User: The target is a ricin B lectin domain-containing protein from Rhizoctonia solani, possibly just one domain of it: MTFGPGVYYLVNVKSARHEDLDSLTQESPIAALDLSGGDQRTILAFPLHRGENQKWEFIPAGGENIYHIRNVGYGKFVTFPDDANDGKQVIATDGPREWEVRTGYEGVNVKDERESIRIFHPGTEQNIDLKDHGDTTAGNCIQLWGKTPGQGQAWYAIPAY

The starting design is a minibinder of 63 residues: MEELFELLKKYGGYSEEEIEEVKKYIANMSPEQIQKLIEAIKLDPERAKPWLKAVLAWKKKNQ

This is the structural model for those sequences.
């Protein structure tokens, strides 16, 4: 199944099994991309609770598999400040940025009906990365990082209508 | 630890009946996990309620 425009929860593959997506566990909490309401800027990994601030709209942005990624709860767009460098914090701002979606097959050993994705700075090998080798701890940071085979850079895009 | 409970009391709305189960769950968290949770709730106090709801649902599932 190919990925397309829509509204999704983004759950890190390292933290999730398909059948456990609404689970909070002490061993492996489900890590969803979550925009902080207090500043409407800081994006963290946080247990999936299906709130509006965990819903992300992928809006076609002029190219095949190129999207603006908009937080439904606050209307802010996924981006990074200044130049694209490894370790750059991924944040939300009012201005959209283009992201290139690719499959997450590299570094993902789990095969299921819902294919994982990786989210790249277009034309580069830098993609959205769960910091510290995919540490699923609630409140962990999201960064731009060069492509690795690690599952911490792969995301299940779960329809959130 | 005391800071986390202050945030949960202020923003989470848990009852006294539920406090012992929440304490049990939190007692199994490392200091690093607790600190990250504290900072996450500070950045978005609305995180407290869904987190508490999930803890209480987890407890019921595991009884």
């Amino acid at each position: 199944m190919t990925f397309g425009p829509g509204v999704y929860y983004l759950v890190n593959v390292k933290s999730a099994r398909h059948e456990d997506l609404d689970s909070l566990t002490q061993e492996s909490p489900i890590a969803a991309l979550d925009l902080s309401g207090g500043d409407q800027r800081t994006i963290l990994a946080f247990p999936l609770h299906r709130g509006e601030n965990q819903k992300w709209e992928f809006i076609p942005a002029g190219g095949e598999n190129i999207y603006h990624i908009r937080n439904v709860g606050y209307g802010k767009f996924v981006t990074f400040p200044d130049d694209a460098n490894d370790g750059k914090q991924v944040i939300a701002t009012d201005g959209p940025r283009e992201w290139e979606v690719r499959t997450g097959y590299e570094g993902v050993n789990v095969k299921d009906e819902r294919e994982s994705i990786r989210i790249f700075h277009p034309g580069t090998e830098q993609n959205i990365d769960l910091k510290d080798h995919g540490d699923t701890t609630a409140g962990n940071c999201i960064q731009l990082w060069g492509k690795t085979p690690g599952q911490g850079q792969a995301w299940y895009a779960i329809p959130a209508y | 630890m005391e800071e986390l409970f202050e945030l949960l009391k202020k923003y989470g709305g848990y009852s006294e009946e539920e406090i012992e189960e929440v304490k049990k769950y939190i007692a199994n968290m490392s200091p690093e996990q607790i600190q990250k949770l504290i900072e996450a709730i500070k950045l978005d106090p609305e995180r407290a309620k869904p987190w508490l709801k999930a803890v209480l649902a987890w407890k019921k599932k595991n009884q």

Where does it sit on the target?

Reply: Every structure and outcome here is a computed prediction, with nothing measured experimentally. The binder mainly uses its third and fourth helices and the loop between them. Its Leu37, Ala40, Arg47 and Trp51 gather around target Phe46. Binder Arg47 also forms a salt bridge with target Asp34, while the loop's Asp44 hydrogen-bonds to the backbone of target Gly37. On the third helix, Gln33 and Lys36 meet a target loop carrying Asp135 and Thr137.

User: With that as the baseline, what does Asp44Glu/Arg47Phe do?

Reply: Predicted affinity falls sharply, and the candidate cannot be placed reliably on the target. Phenylalanine cannot reproduce arginine's salt bridge to target Asp34 or its hydrogen bond to Ser36, and the longer glutamate may fit poorly against target Gly37. Either replacement could be responsible.

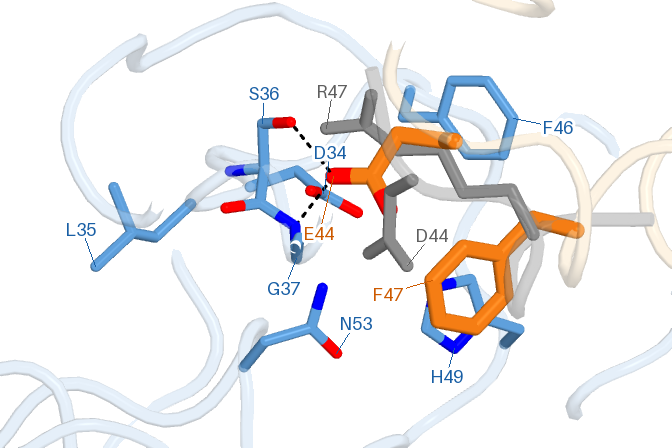
Asp44Glu/Arg47Phe, with old side chains in gray, new ones in orange, and target residues including Asp34, Ser36, Gly37 and Phe46 in blue. These views use one predicted model apiece and draw its polar contacts as dashes; a bond that most other predictions lack is treated as absent in the text.

User: How does Leu37Ile/Arg47Lys fare?

Reply: It scores above the start and becomes the baseline. On the third helix, Ile37 lies against target Thr137 and Ala138, whereas leucine leaned on Phe46. On the fourth, Lys47 keeps the salt bridge to target Asp34 and the contacts with Ser36 and Phe46, though it gives up the hydrogen bond to Ser36.

Nearby, binder Lys36 settles against target Gly139 and Asn140, and binder Leu43 gains contact with target Ser36 while losing a backbone hydrogen bond to Gly38. Binder Asp44 also no longer sits close to target Asp34, which may ease repulsion between the acids. Neither replacement can be credited separately.

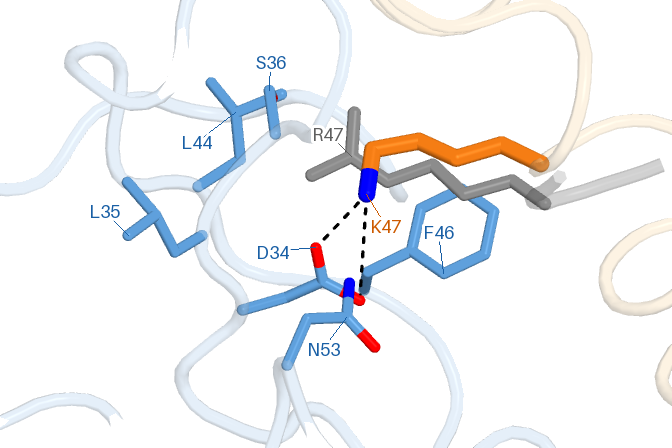
Arg47Lys beside target Asp34, Ser36 and Phe46.

User: What about Ala40His/Trp51Tyr?

Reply: This is a large predicted loss, with no dependable bound arrangement. Binder Ala40 only grazes target Leu44 and Gly139, but there may be little room for a histidine ring. Binder Trp51 covers target Phe46 and Pro47, and tyrosine offers them a smaller aromatic surface. Crowding and lost coverage are both plausible.

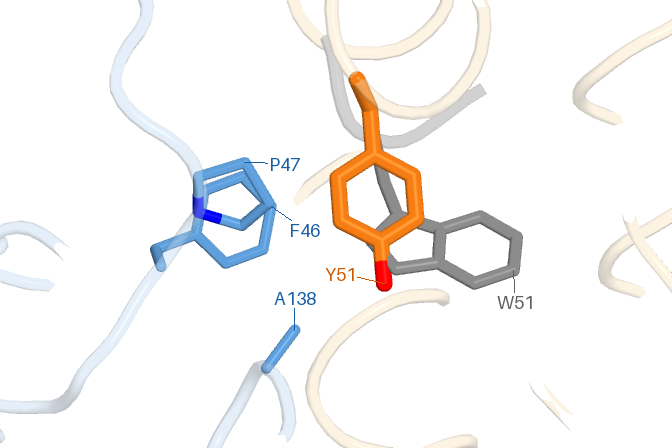
Trp51Tyr with target Phe46, Pro47 and Ala138.

User: And Lys61Arg, near the end of the fourth helix?

Reply: Predicted affinity is essentially unchanged, so lysine stays. It brushes target Ser23, while arginine brushes Asp20, Glu27, Ser28 and Pro29. Although two of those are acidic, such glancing contacts apparently contribute little.

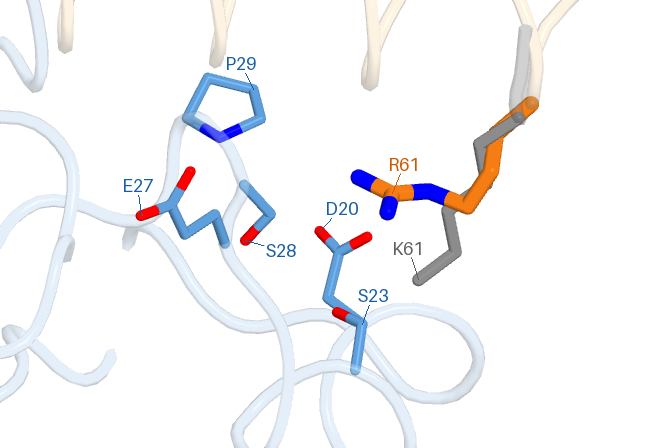
Lys61Arg near target Asp20, Ser23, Glu27 and Pro29.

User: What happens with Lys36Ser/Asp44Phe?

Reply: The candidate scores far below the baseline, and its placement is uncertain. Serine is short and uncharged, so it cannot keep lysine's salt bridges to target Asp132 and Asp135. Phenylalanine puts a bulky ring in the binder's loop, with no side-chain group to hydrogen-bond to target Gly37. This pair alone cannot show which matters more.

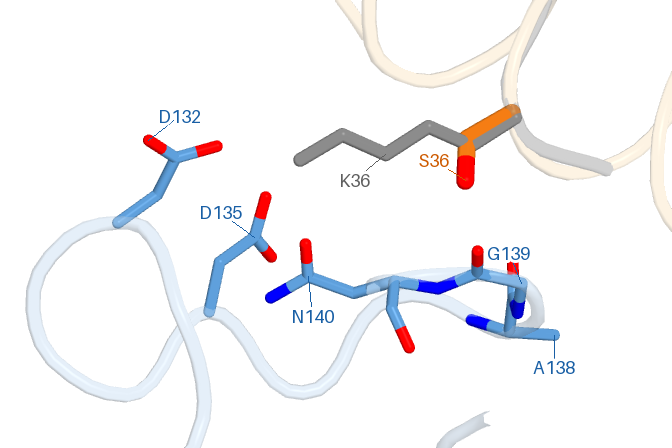
Lys36Ser laid onto the baseline's pose, beside target Asp132, Asp135 and Asn140.

User: What does Lys47Leu do by itself?

Reply: It is computed to be strongly unfavorable, leaving no trustworthy pose. Lysine rests against target Ser36 and Phe46 and pairs its charged tip with Asp34. Leucine offers hydrocarbon but lacks both the reach and the charge. Since arginine also makes that salt bridge, the likely requirement is a long, positive side chain.

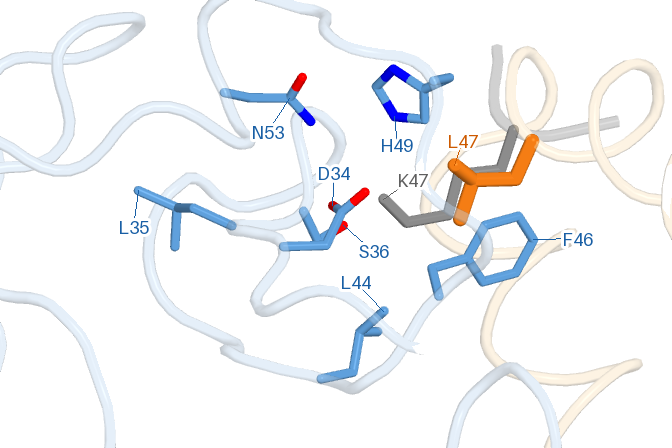
Lys47Leu among target Asp34, Ser36 and Phe46.

User: And in the combination Ala40Ile/Lys47Leu?

Reply: Predicted affinity again falls steeply, with no well-defined complex. The bridge to target Asp34 is unavailable, and extra hydrophobic bulk toward target Leu44 and Gly139 does not compensate. Because Lys47Leu is so damaging alone, this says little about Ile40 itself.

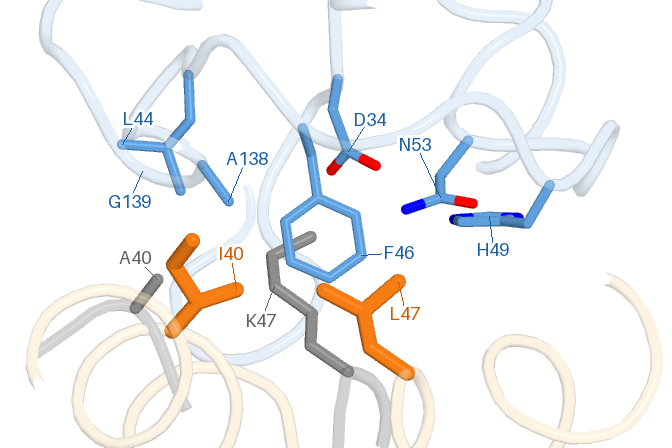
Ala40Ile/Lys47Leu with target Asp34, Leu44, Phe46 and Gly139.

User: How does Gln33Leu/Lys61His compare?

Reply: It is far inferior by the score and finds no convincing position. Binder Gln33 hydrogen-bonds to target Asp135 and Thr137, which a leucine side chain cannot do. Binder Lys61 hardly reaches target Ser23, so the lost hydrogen bonds are the likelier cause, although the pair does not isolate them.

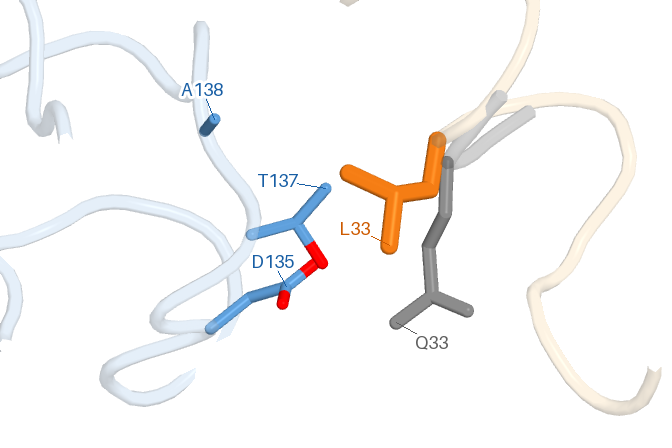
Gln33Leu laid onto the baseline's pose, near target Asp135, Thr137 and Ala138.

User: What is the result of Ala40Leu/Asp44Thr?

Reply: It brings a large predicted loss, and the new contacts cannot be read reliably. Leucine may crowd target Leu44 and Gly139, where alanine fits. Threonine can form hydrogen bonds, but its branched, neutral side chain may not meet the backbone of target Gly37 as aspartate does.

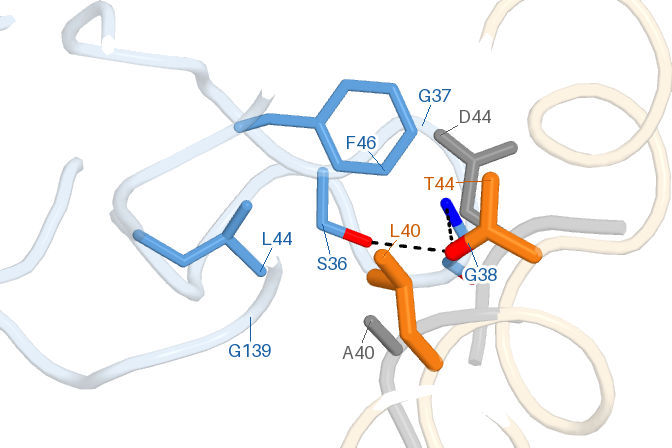
Ala40Leu/Asp44Thr beside target Ser36, Gly37, Leu44 and Gly139.

User: What about Pro50Leu, in the fourth helix?

Reply: Predicted affinity rises, and this candidate becomes the baseline. Proline touches target His49, while leucine keeps that contact and also reaches Phe46. The gain probably comes from covering more of an aromatic ring that binder Lys47 and Trp51 already contact. Leucine also generally suits a helix better than proline, which could help.

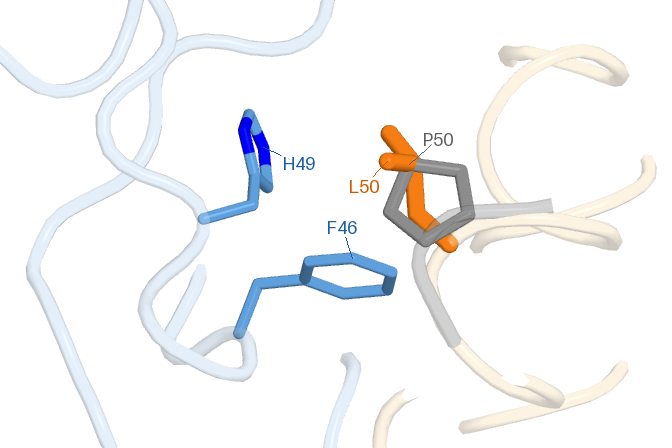
Pro50Leu with target Phe46 and His49.

User: How does Met29Lys/Trp51Tyr do on that baseline?

Reply: It scores below it and is dropped. Binder Met29, in a loop, has no lasting target contact, and lysine there only skims target Thr137. Tyr51 still meets target Phe46 but exchanges Pro47 for Ala138, and binder Lys47 loses its contact with target Ser36. The smaller ring may support this patch less well, though an effect of Lys29 cannot be excluded.

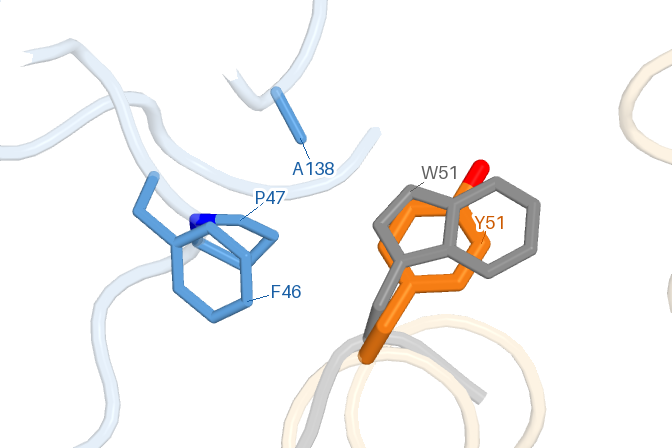
Trp51Tyr beside target Phe46, Pro47 and Ala138.

User: And Gln33His/Ala54Phe?

Reply: The pair is computed to be unfavorable. His33 preserves the hydrogen bonds to target Asp135 and Thr137, and Phe54 adds target Pro29 to alanine's contact with Pro47. The cost may lie elsewhere: binder Glu32 and Asp44 now approach the like charges of target Asp132 and Asp34, respectively. Binder Ile37 loses target Thr137, and binder Leu43 loses target Ser36 and Asp39, despite regaining its backbone bond to Gly38. A local addition can thus come with an apparently poorer overall fit.

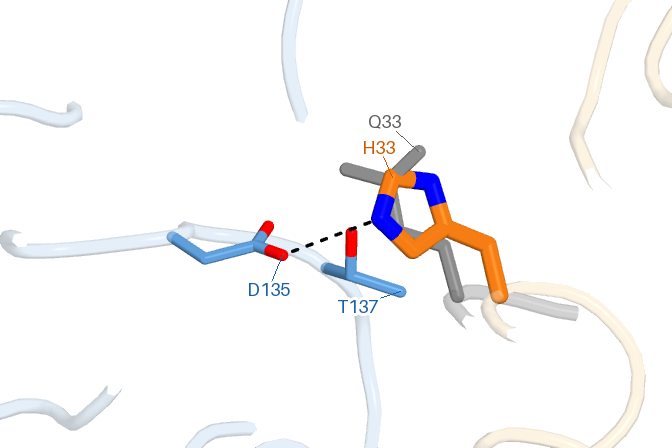
Gln33His with target Asp135 and Thr137.

User: What does Asp44Leu do alone?

Reply: Predicted affinity falls a long way, and the binder has no reliable placement. Aspartate nestles against target Gly37 and Gly38 and hydrogen-bonds to the Gly37 backbone. Leucine has a similar branching shape but no polar tip, which suggests that the hydrogen bond matters. The candidates carrying glutamate, phenylalanine or threonine here fit a need for precise polar geometry, though each has a second replacement.

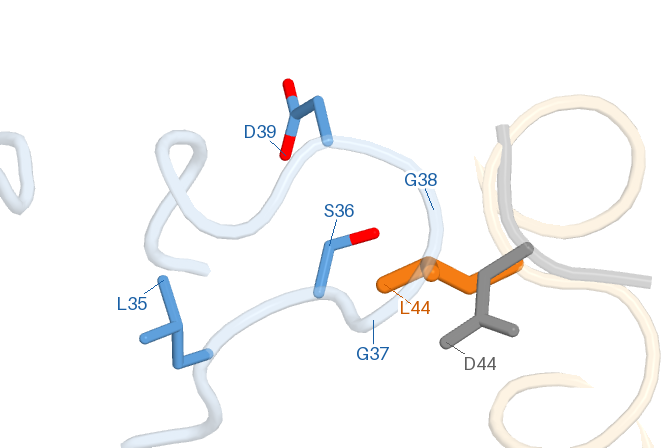
Asp44Leu laid onto the baseline's pose, beside target Ser36, Gly37 and Gly38.

User: How about Glu39Asn, on the third helix?

Reply: It scores level with the baseline and is not kept. Neither side chain makes a persistent contact with the target, so removing this charge appears to matter little.

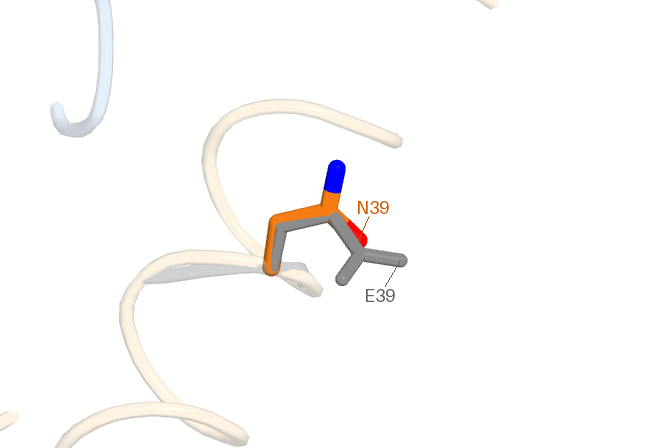
Glu39Asn, with no target residue close enough to be drawn.

User: What comes of Lys36Leu?

Reply: There is no clear predicted gain or loss, and lysine remains. Leucine gives up the salt bridges to target Asp132 and Asp135 and the hydrogen bond to Asn140, but still lies against Gly139 and Asn140 and adds Thr137. Salt bridges exposed to water often contribute little, and nonpolar contact may make up the difference. This also hints that Asp44Phe is the main problem in Lys36Ser/Asp44Phe, although serine offers less surface than leucine.

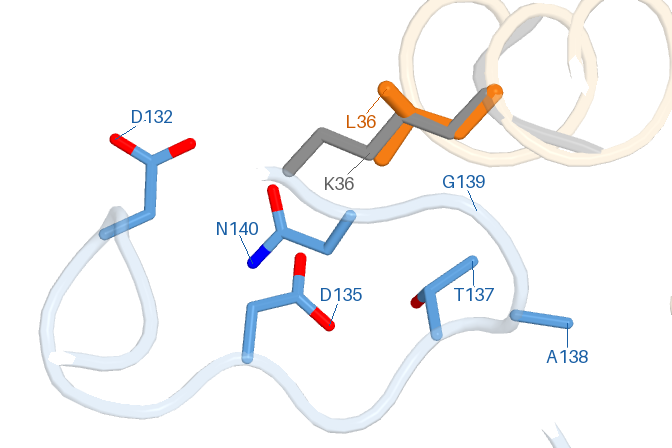
Lys36Leu among target Asp132, Asp135, Thr137, Gly139 and Asn140.

User: And Ala57Leu, on the fourth helix?

Reply: Predicted affinity holds about steady, so alanine stays. It rests against target Glu27, whereas leucine keeps no consistent target contact. That peripheral contact seems to count for little.

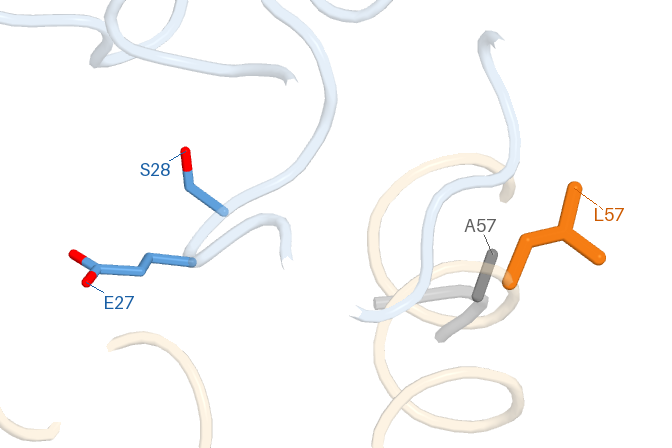
Ala57Leu near target Glu27 and Ser28.

User: Which design is best overall?

Reply: The one carrying Leu37Ile/Arg47Lys/Pro50Leu is far superior to the start by the score, and its interface is predicted with confidence. Its sequence is: MEELFELLKKYGGYSEEEIEEVKKYIANMSPEQIQKIIEAIKLDPEKAKLWLKAVLAWKKKNQ

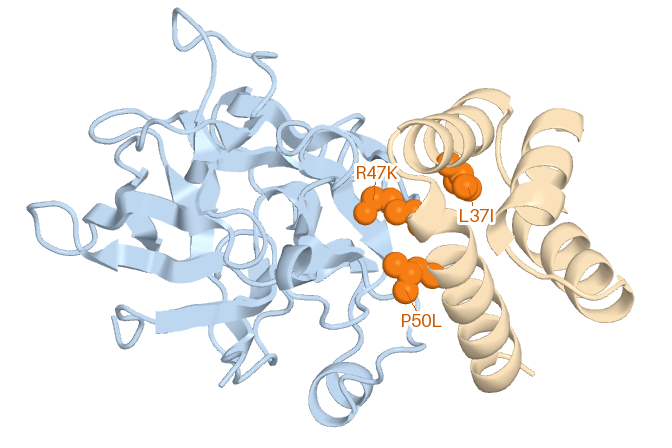
The whole final complex, with the target in pale blue, the binder in pale orange and the Leu37Ile/Arg47Lys/Pro50Leu side chains as orange spheres.

User: What does this target want from a binder?

Reply: The predictions favor two polar anchors beside a hydrophobic patch. The anchors are a long, positive side chain at binder position 47, facing target Asp34, and aspartate at 44, facing the Gly37 backbone. Leucine at either brings a large predicted loss. Around target Phe46, they favor leucine at binder position 50 and, less certainly, tryptophan at 51.

Paired replacements give more tentative support to a hydrogen-bonding side chain at binder position 33 and isoleucine at 37, both facing the target's Thr137 loop, and to a small residue at 40. Position 36 accepts lysine or leucine, and the single replacements at 39, 57 and 61 make little difference. The predictions argue against stripping either anchor of its polarity, and suggest caution about adding bulk at 40 or 54 or bringing binder acids close to the target's aspartates.